# Fitting a minibinder to a STAS domain surface

A surface that mixes oily side chains with charges and exposed backbone poses a chemical problem: a binder has to cover the nonpolar parts without leaving polar groups cut off from water and unpartnered. The site considered here, on a STAS domain-containing protein from Streptosporangium, was such a surface. All structures and effects on binding below were computed, and none was measured.

Target sequence: MAIRPEQRSPRPPPAARPDAPVPDVPLQLSHALRIIPLQRPGGLRVSGEIDRTTRKPWEQALEELVVVGRDMHLELSDLTFIDVRGTWLLAEAAYSLPTGKKVVLHHPPYCLRSVLALIGSFPSPIEVET

Starting minibinder, 66 residues: PFPPPTLEELKAAMRDPDAAFRELDAIAQRLPRAHGRDPEAVEEAEREGKRVLQRAYEDWARRRAQ

The two are predicted to dock like this:
Amino acid sequence: MAIRPEQRSPRPPPAARPDAPVPDVPLQLSHALRIIPLQRPGGLRVSGEIDRTTRKPWEQALEELVVVGRDMHLELSDLTFIDVRGTWLLAEAAYSLPTGKKVVLHHPPYCLRSVLALIGSFPSPIEVET
Amino acid sequence: PFPPPTLEELKAAMRDPDAAFRELDAIAQRLPRAHGRDPEAVEEAEREGKRVLQRAYEDWARRRAQ
């Protein structure tokens, strides 16, 4: 069908991703997401990638900080990717903070800034610090 | 004068949240590729993403009018 040696832009034949069964034993160690609690100011240092396979620990860490109920500072210098669902969870967490509290993003990667621009029509208390 | 929907309320009003998130992800993936090369494509992608969210807002507003 398609010749694709150097032009690796085409999708593989459409059998594989949306409706194919995945193996019963996913590679849990293939996705590195590291989340380290910070103090002064309180928040998280986040490294790696936020996607479908790392979404649960991301959500759980955000939920824990929402319970604390203070400004949430996110150090994102080593965050290399975040998808829309992951950014939506962040915006929901920000909205769930007490009145007057906010999320402050430090060194957000371009992918996060891009998705925030897509969803930024719906206000959430998120500030970007450079 | 009431606030706009929360993101949680907006998601709950979507007819198919998974499809909406897949659509938004596809749009967002085009943004890095277009950045610095095609400013009109960046603008179009942002407008397209806002339309996806506007449809969800309209579904939410319709439910409230019922």
């Amino acid at each position: 069908m398609a010749i694709r040696p150097e032009q690796r832009s085409p999708r593989p034949p459409p059998a594989a991703r949306p409706d194919a069964p995945v193996p019963d034993v996913p590679l849990q160690l293939s996705h590195a997401l590291r989340i380290i609690p910070l103090q002064r100011p309180g928040g998280l240092r986040v490294s790696g990638e936020i996607d479908r396979t790392t979404r649960k620990p991301w959500e759980q860490a955000l939920e824990e900080l929402v319970v604390v109920g203070r400004d949430m500072h996110l150090e994102l210098s080593d965050l290399t990717f975040i998808d829309v669902r992951g950014t939506w969870l962040l915006a929901e967490a920000a909205y769930s903070l007490p009145t007057g509290k906010k999320v402050v993003l430090h060194h957000p990667p371009y992918c996060l800034r891009s998705v925030l621009a897509l969803i930024g029509s719906f206000p959430s208390p998120i500030e970007v610090e450079t | 004068p009431f606030p706009p929907p929360t993101l949680e309320e907006l998601k709950a009003a979507m007819r198919d949240p998974d499809a909406a998130f897949r659509e938004l992800d596809a749009i967002a993936q085009r943004l890095p590729r277009a950045h610095g090369r095609d400013p009109e494509a960046v603008e179009e992608a942002e407008r397209e993403g806002k339309r996806v969210l506007q449809r969800a807002y309209e579904d939410w507003a319709r439910r409230r009018a019922q």

In the starting model, the binder's three helices gathered around the target's W88, with further contacts to its V84 and F122. Each round tested a change against the incumbent, the best design up to that point.

## The leading loop and the helical face

In round 1, T6F was predicted to bring a large decline in affinity from the starting design. The binder's T6, in the loop before helix 1, had rested against the target's Y95. Phenylalanine might in principle stack on tyrosine, but this variant could not be placed reliably on the target. Threonine often caps the start of a helix, so the loss may have involved the binder's own shape.

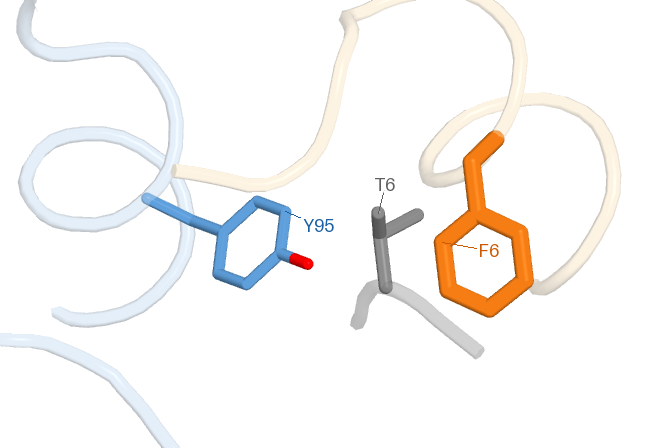
T6F laid onto the earlier design's pose beside target Y95, with the old side chain gray, the new one orange and the target's residues blue. Each close-up shows one of several predicted models, with close polar atoms joined by dashes; the text goes by what most predictions agree on, which may be fewer bonds.

Round 2's change, D25N, was expected to weaken the complex severely. D25, in binder helix 2, had touched the target's V84 and hydrogen-bonded to its backbone, despite lying near the negative charge of target D83. Asparagine removed that repulsion while keeping a similar shape, yet no dependable binding arrangement emerged. The carboxylate's hydrogen bond may have been worth more than the repulsion cost.

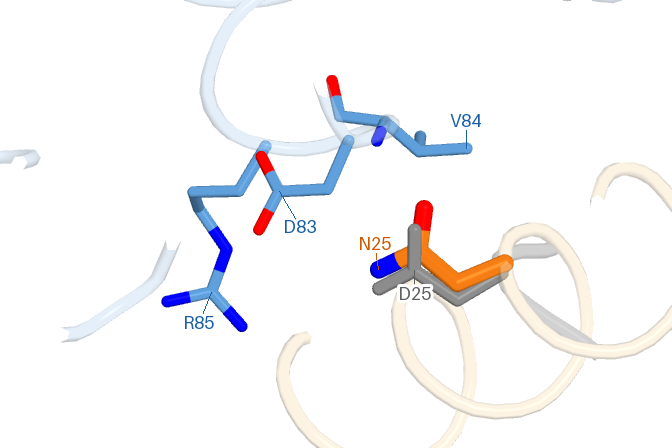
D25N laid onto the earlier pose, with target D83, V84 and R85.

Carrying L31F in round 3, the design was probably a much weaker binder than the incumbent. L31, farther along helix 2, had lain against the target's S114. With phenylalanine the docking became uncertain, perhaps because a rigid ring did not fit where leucine had.

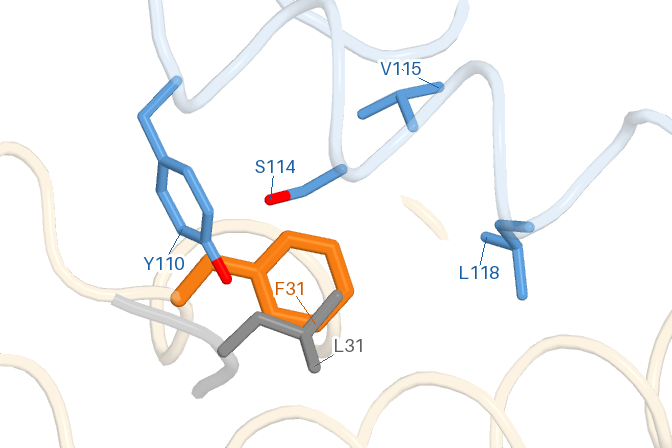
L31F with target Y110, S114, V115 and L118.

With L10Y in round 4, predicted binding deteriorated. L10 of binder helix 1 had nestled against the target's W88 and F122. The variant gave no trustworthy contacts to inspect, but tyrosine plausibly brought excess bulk and a poorly accommodated hydroxyl to this nonpolar spot.

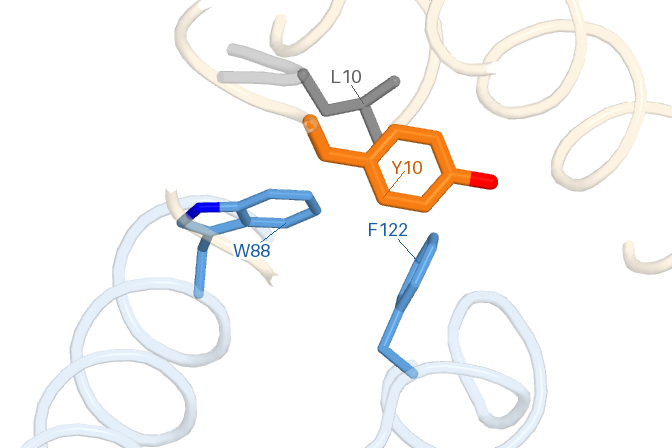
L10Y with target W88 and F122.

In round 5, the model indicated that D25L greatly weakened the interface. Leucine might have suited the greasy side chain of target V84, but it could not replace aspartate's hydrogen bond to that residue's backbone. The binder's position was left unresolved.

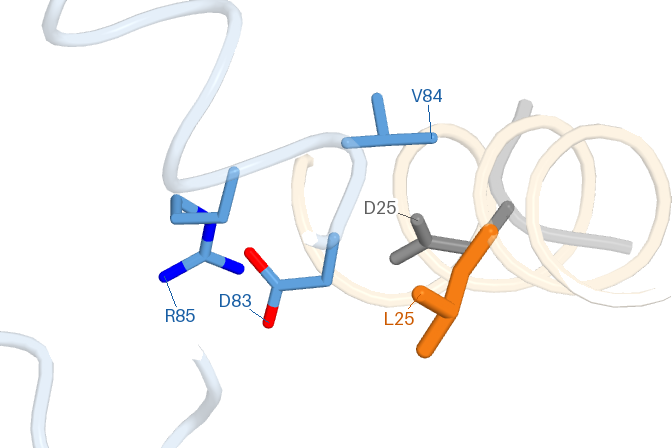
D25L with target D83, V84 and R85.

For L53A, in round 6, computed affinity fell below the incumbent's. L53 had reached from binder helix 3 to the target's W88, I119 and F122. The alanine variant had no well-defined placement, and its short side chain presumably left a gap in this hydrophobic cluster.

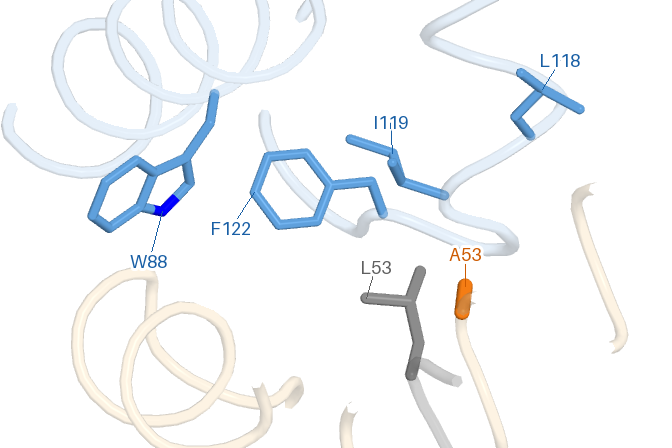
L53A with target W88, L118, I119 and F122.

Round 7's D25V was expected to weaken the complex. Like leucine, valine had no side-chain acceptor for the backbone of target V84, and no reliable complex resulted. The decline was milder than with asparagine or leucine, a difference the contacts did not explain.

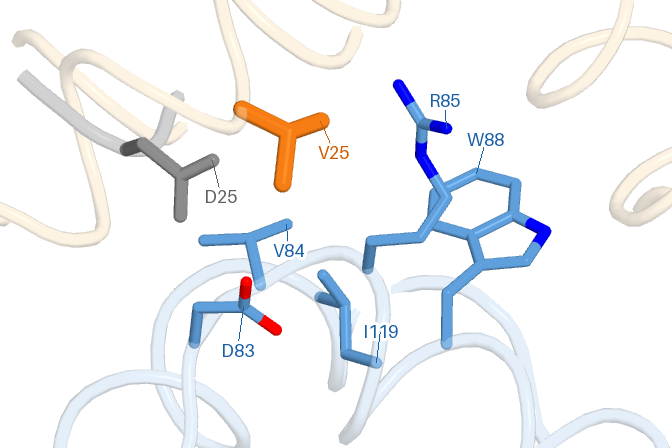
D25V laid onto the earlier pose, with target D83, V84, R85, W88 and I119.

Carrying D25W in round 8, the design probably bound far more weakly. A bulky indole replaced the small acid beside target V84, and the binding geometry was again in doubt. Amide, aliphatic and aromatic replacements had all lost ground, suggesting that the carboxylate itself mattered.

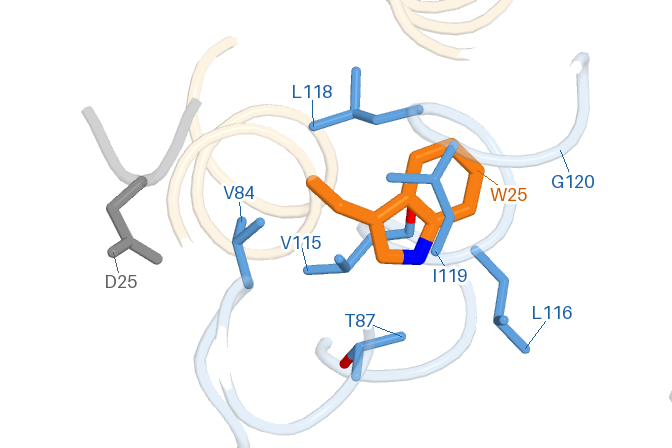
D25W laid onto the earlier pose, with target residues including V84, T87, V115, L118 and I119.

With F21M in round 9, modelled binding deteriorated sharply. F21, in binder helix 2, had pressed against the target's V84, R85 and W88. Methionine was still hydrophobic but yielded no convincing arrangement, which suggested that a flexible chain could not stand in for a broad, flat ring.

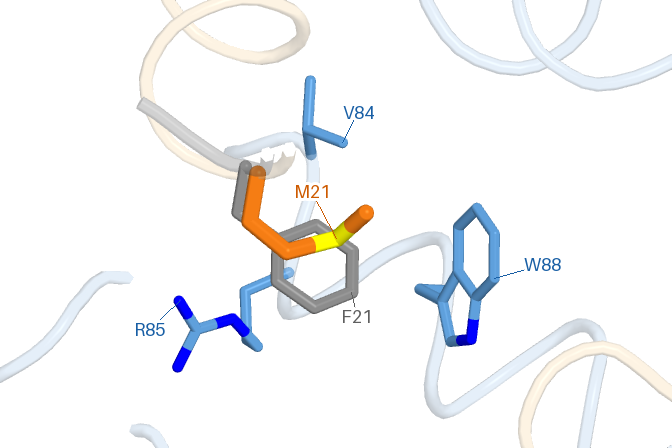
F21M laid onto the earlier pose, with target V84, R85 and W88.

In round 10, the model indicated that F21Y also weakened the interface greatly. Tyrosine kept the ring that had met target V84, R85 and W88, adding only a hydroxyl, yet the binder could not be positioned with confidence. That hydroxyl may have lacked room or a partner. The starting design remained the incumbent.

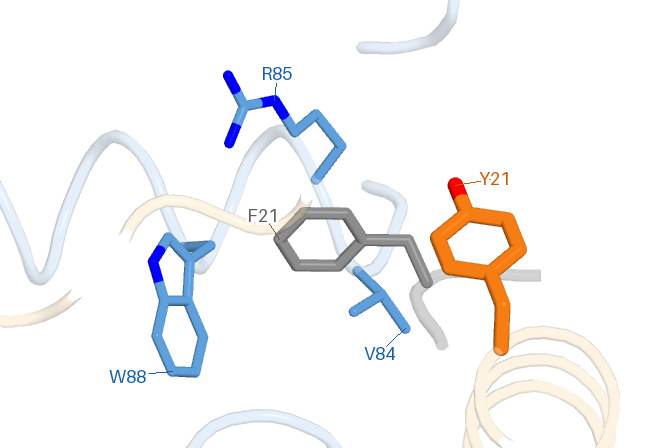
F21Y with target V84, R85 and W88.

## The middle of helix 2

In round 11, A28Q was predicted to bring a large improvement in affinity. The binder's A28 had only grazed the target's V84, V115 and L118. Glutamine reached farther, packing against target F81, D83, V84 and V115 and hydrogen-bonding to the backbone of target I82 and C111.

The likely lesson was that an underfilled space need not call for a hydrophobic residue. Glutamine's methylene groups can supply packing while its amide donates and accepts hydrogen bonds, a good match for a recess lined with both side chains and backbone. A28Q was carried forward.

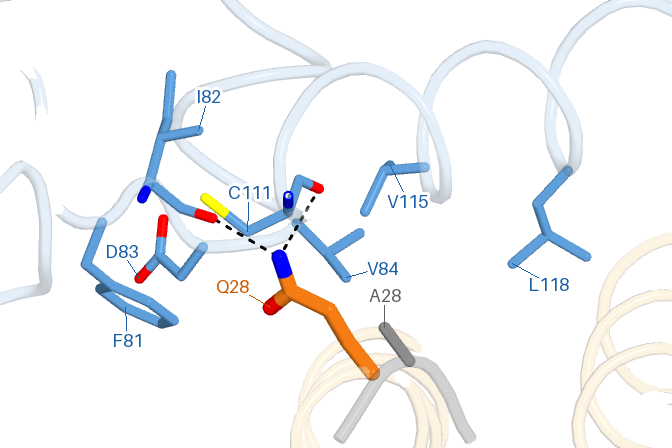
A28Q with target F81, I82, D83, V84, C111, V115 and L118.

## Around the target's E92 and F122

Round 12's E8R was expected to strengthen the complex. E8, in binder helix 1, had made only glancing contact with the target's E92, an acid facing an acid. Arginine lay against E92 and formed a salt bridge with it. Meanwhile, the binder's K11 lost its own bridge to E92, and its Y57 drew away from target F122. The better charge match apparently outweighed those losses, and A28Q+E8R became the incumbent.

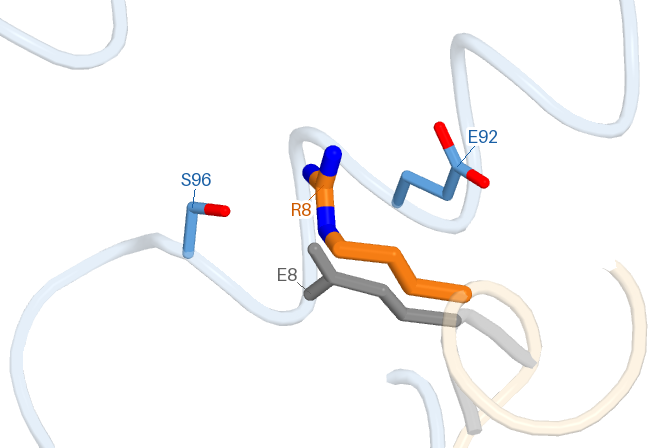
E8R with target E92 and S96.

Carrying P5W in round 13, the design was probably a far weaker binder. P5, in the binder's leading loop, had sat against the target's F122. Tryptophan gave up that contact and merely brushed target Y95, while the binder's L53 also lost touch with F122. The larger residue thus packed less, and proline's stiffening of the loop may have been missed too.

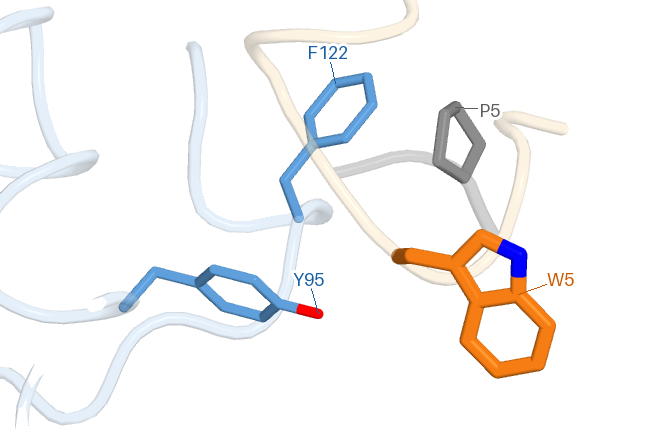
P5W with target Y95 and F122.

With Y57I in round 14, predicted binding stayed about the same. Y57, in binder helix 3, had scarcely reached the target's F122. Isoleucine made proper contact, but the binder's L53 lost its hold on that same ring. One contact seemed to have been traded for another, and the change was not kept.

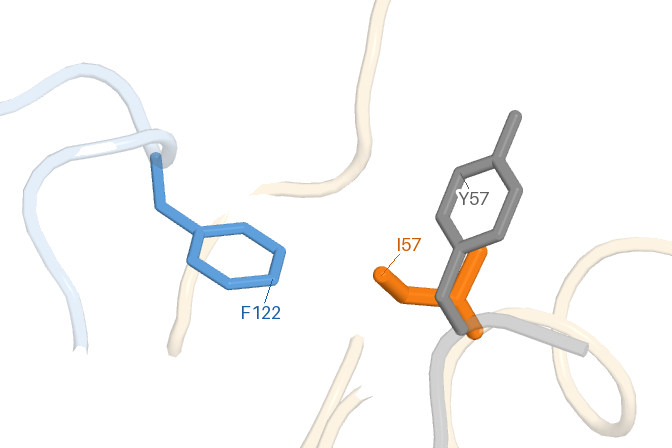
Y57I with target F122.

## Helix 2 and the loop beyond it

In round 15, the model indicated that P32I strengthened the interface. P32, late in binder helix 2, had leaned on the target's Y110, whereas isoleucine met target C111. Other contacts shifted as well: the binder's Q28 regained packing against target F81, and its K50 hydrogen-bonded to the backbone of target A117 and lay against target L118. The binder's L31 lost contact with Y110.

Replacing proline, which lacks the backbone NH used in helical hydrogen bonding, may have let the binder settle more favorably. A28Q+E8R+P32I became the incumbent.

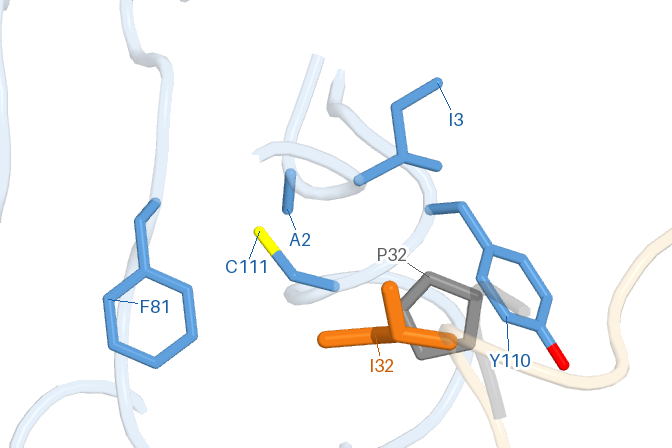
P32I with target residues including F81, Y110 and C111.

For L31F, tested on this new background in round 16, computed affinity dropped steeply. The binder's L31 had still rested on target S114, and phenylalanine again left the docking uncertain. The neighboring change had apparently made the position no more welcoming to a ring.

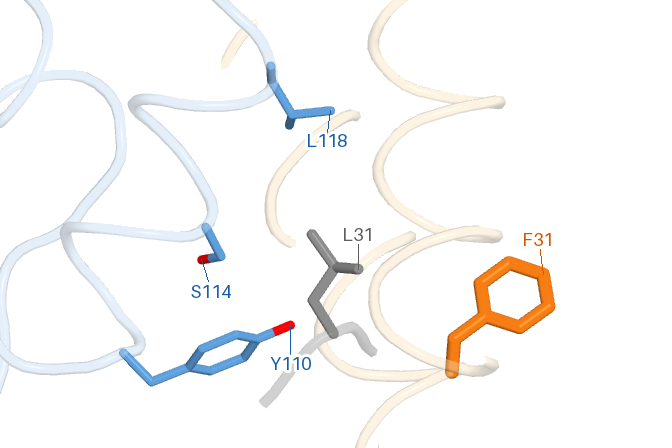
L31F laid onto the earlier pose, with target Y110, S114 and L118.

Round 17's H35N was expected to leave the complex essentially as strong as before. H35, in the binder loop after helix 2, had hydrogen-bonded to target Y110 in the starting design but simply rested against it in the incumbent. Asparagine preserved that contact without evident advantage, so histidine stayed.

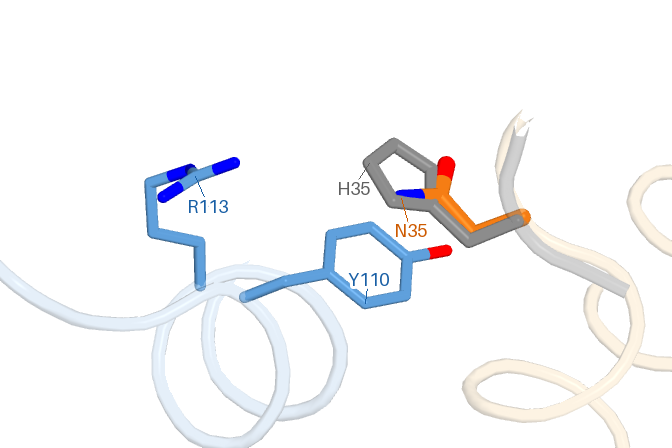
H35N with target Y110 and R113.

Carrying H35A in round 18, the design probably bound about as well as the incumbent. Even alanine maintained the contact with target Y110, suggesting that the imidazole ring contributed little on this background. The change was not adopted.

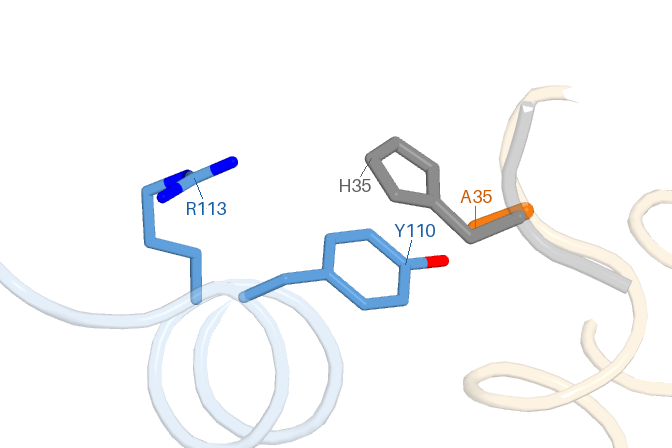
H35A with target Y110 and R113.

With F21Y in round 19, predicted binding deteriorated drastically. The binder's F21 had still contacted target V84, R85 and W88, and tyrosine once more produced no credible placement. Gains elsewhere evidently could not offset a hydroxyl here.

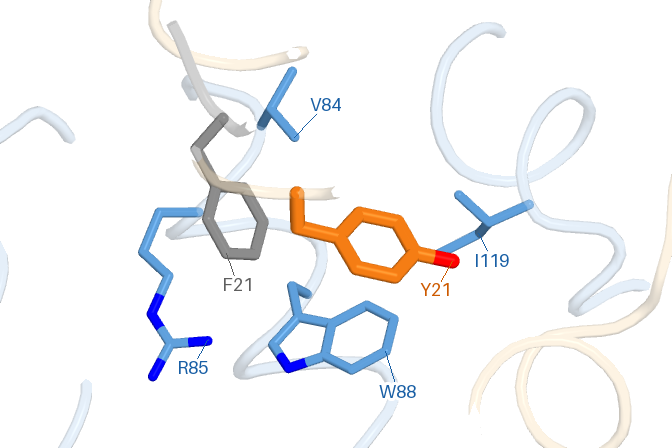
F21Y with target V84, R85, W88 and I119.

## The interface as a whole

The best design overall carried E8R+A28Q+P32I. Its interface was modelled with confidence, and it was predicted to bind far better than the start.

Final sequence: PFPPPTLRELKAAMRDPDAAFRELDAIQQRLIRAHGRDPEAVEEAEREGKRVLQRAYEDWARRRAQ

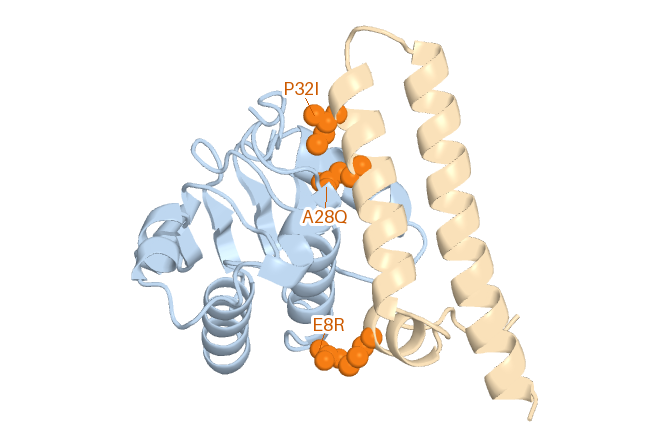
The whole final complex, with the target pale blue, the binder pale orange and the side chains changed by E8R+A28Q+P32I as orange spheres.

The predictions favored a closely fitted hydrophobic core over the target's V84, W88 and F122: phenylalanine at binder position 21 and leucines at 10 and 53. The binder's L7, M14 and L24 also lined this surface, although they were never varied. In the leading loop, P5 and T6 were preferred to the aromatic replacements tried.

They also favored polar side chains able to engage the target's backbone, namely aspartate at binder position 25 and glutamine at 28. Isoleucine was preferred to proline at binder position 32, and arginine to glutamate at 8, facing target E92, though the final model retained their packing without the salt bridge. Binder positions 35 and 57 tolerated the substitutions tested.

The changes the predictions advised against were aromatic bulk at binder positions 5, 6, 10 and 31, a hydroxyl or flexible chain at 21, a shortened side chain at 53, and removal of the acid at 25, even with a like charge nearby.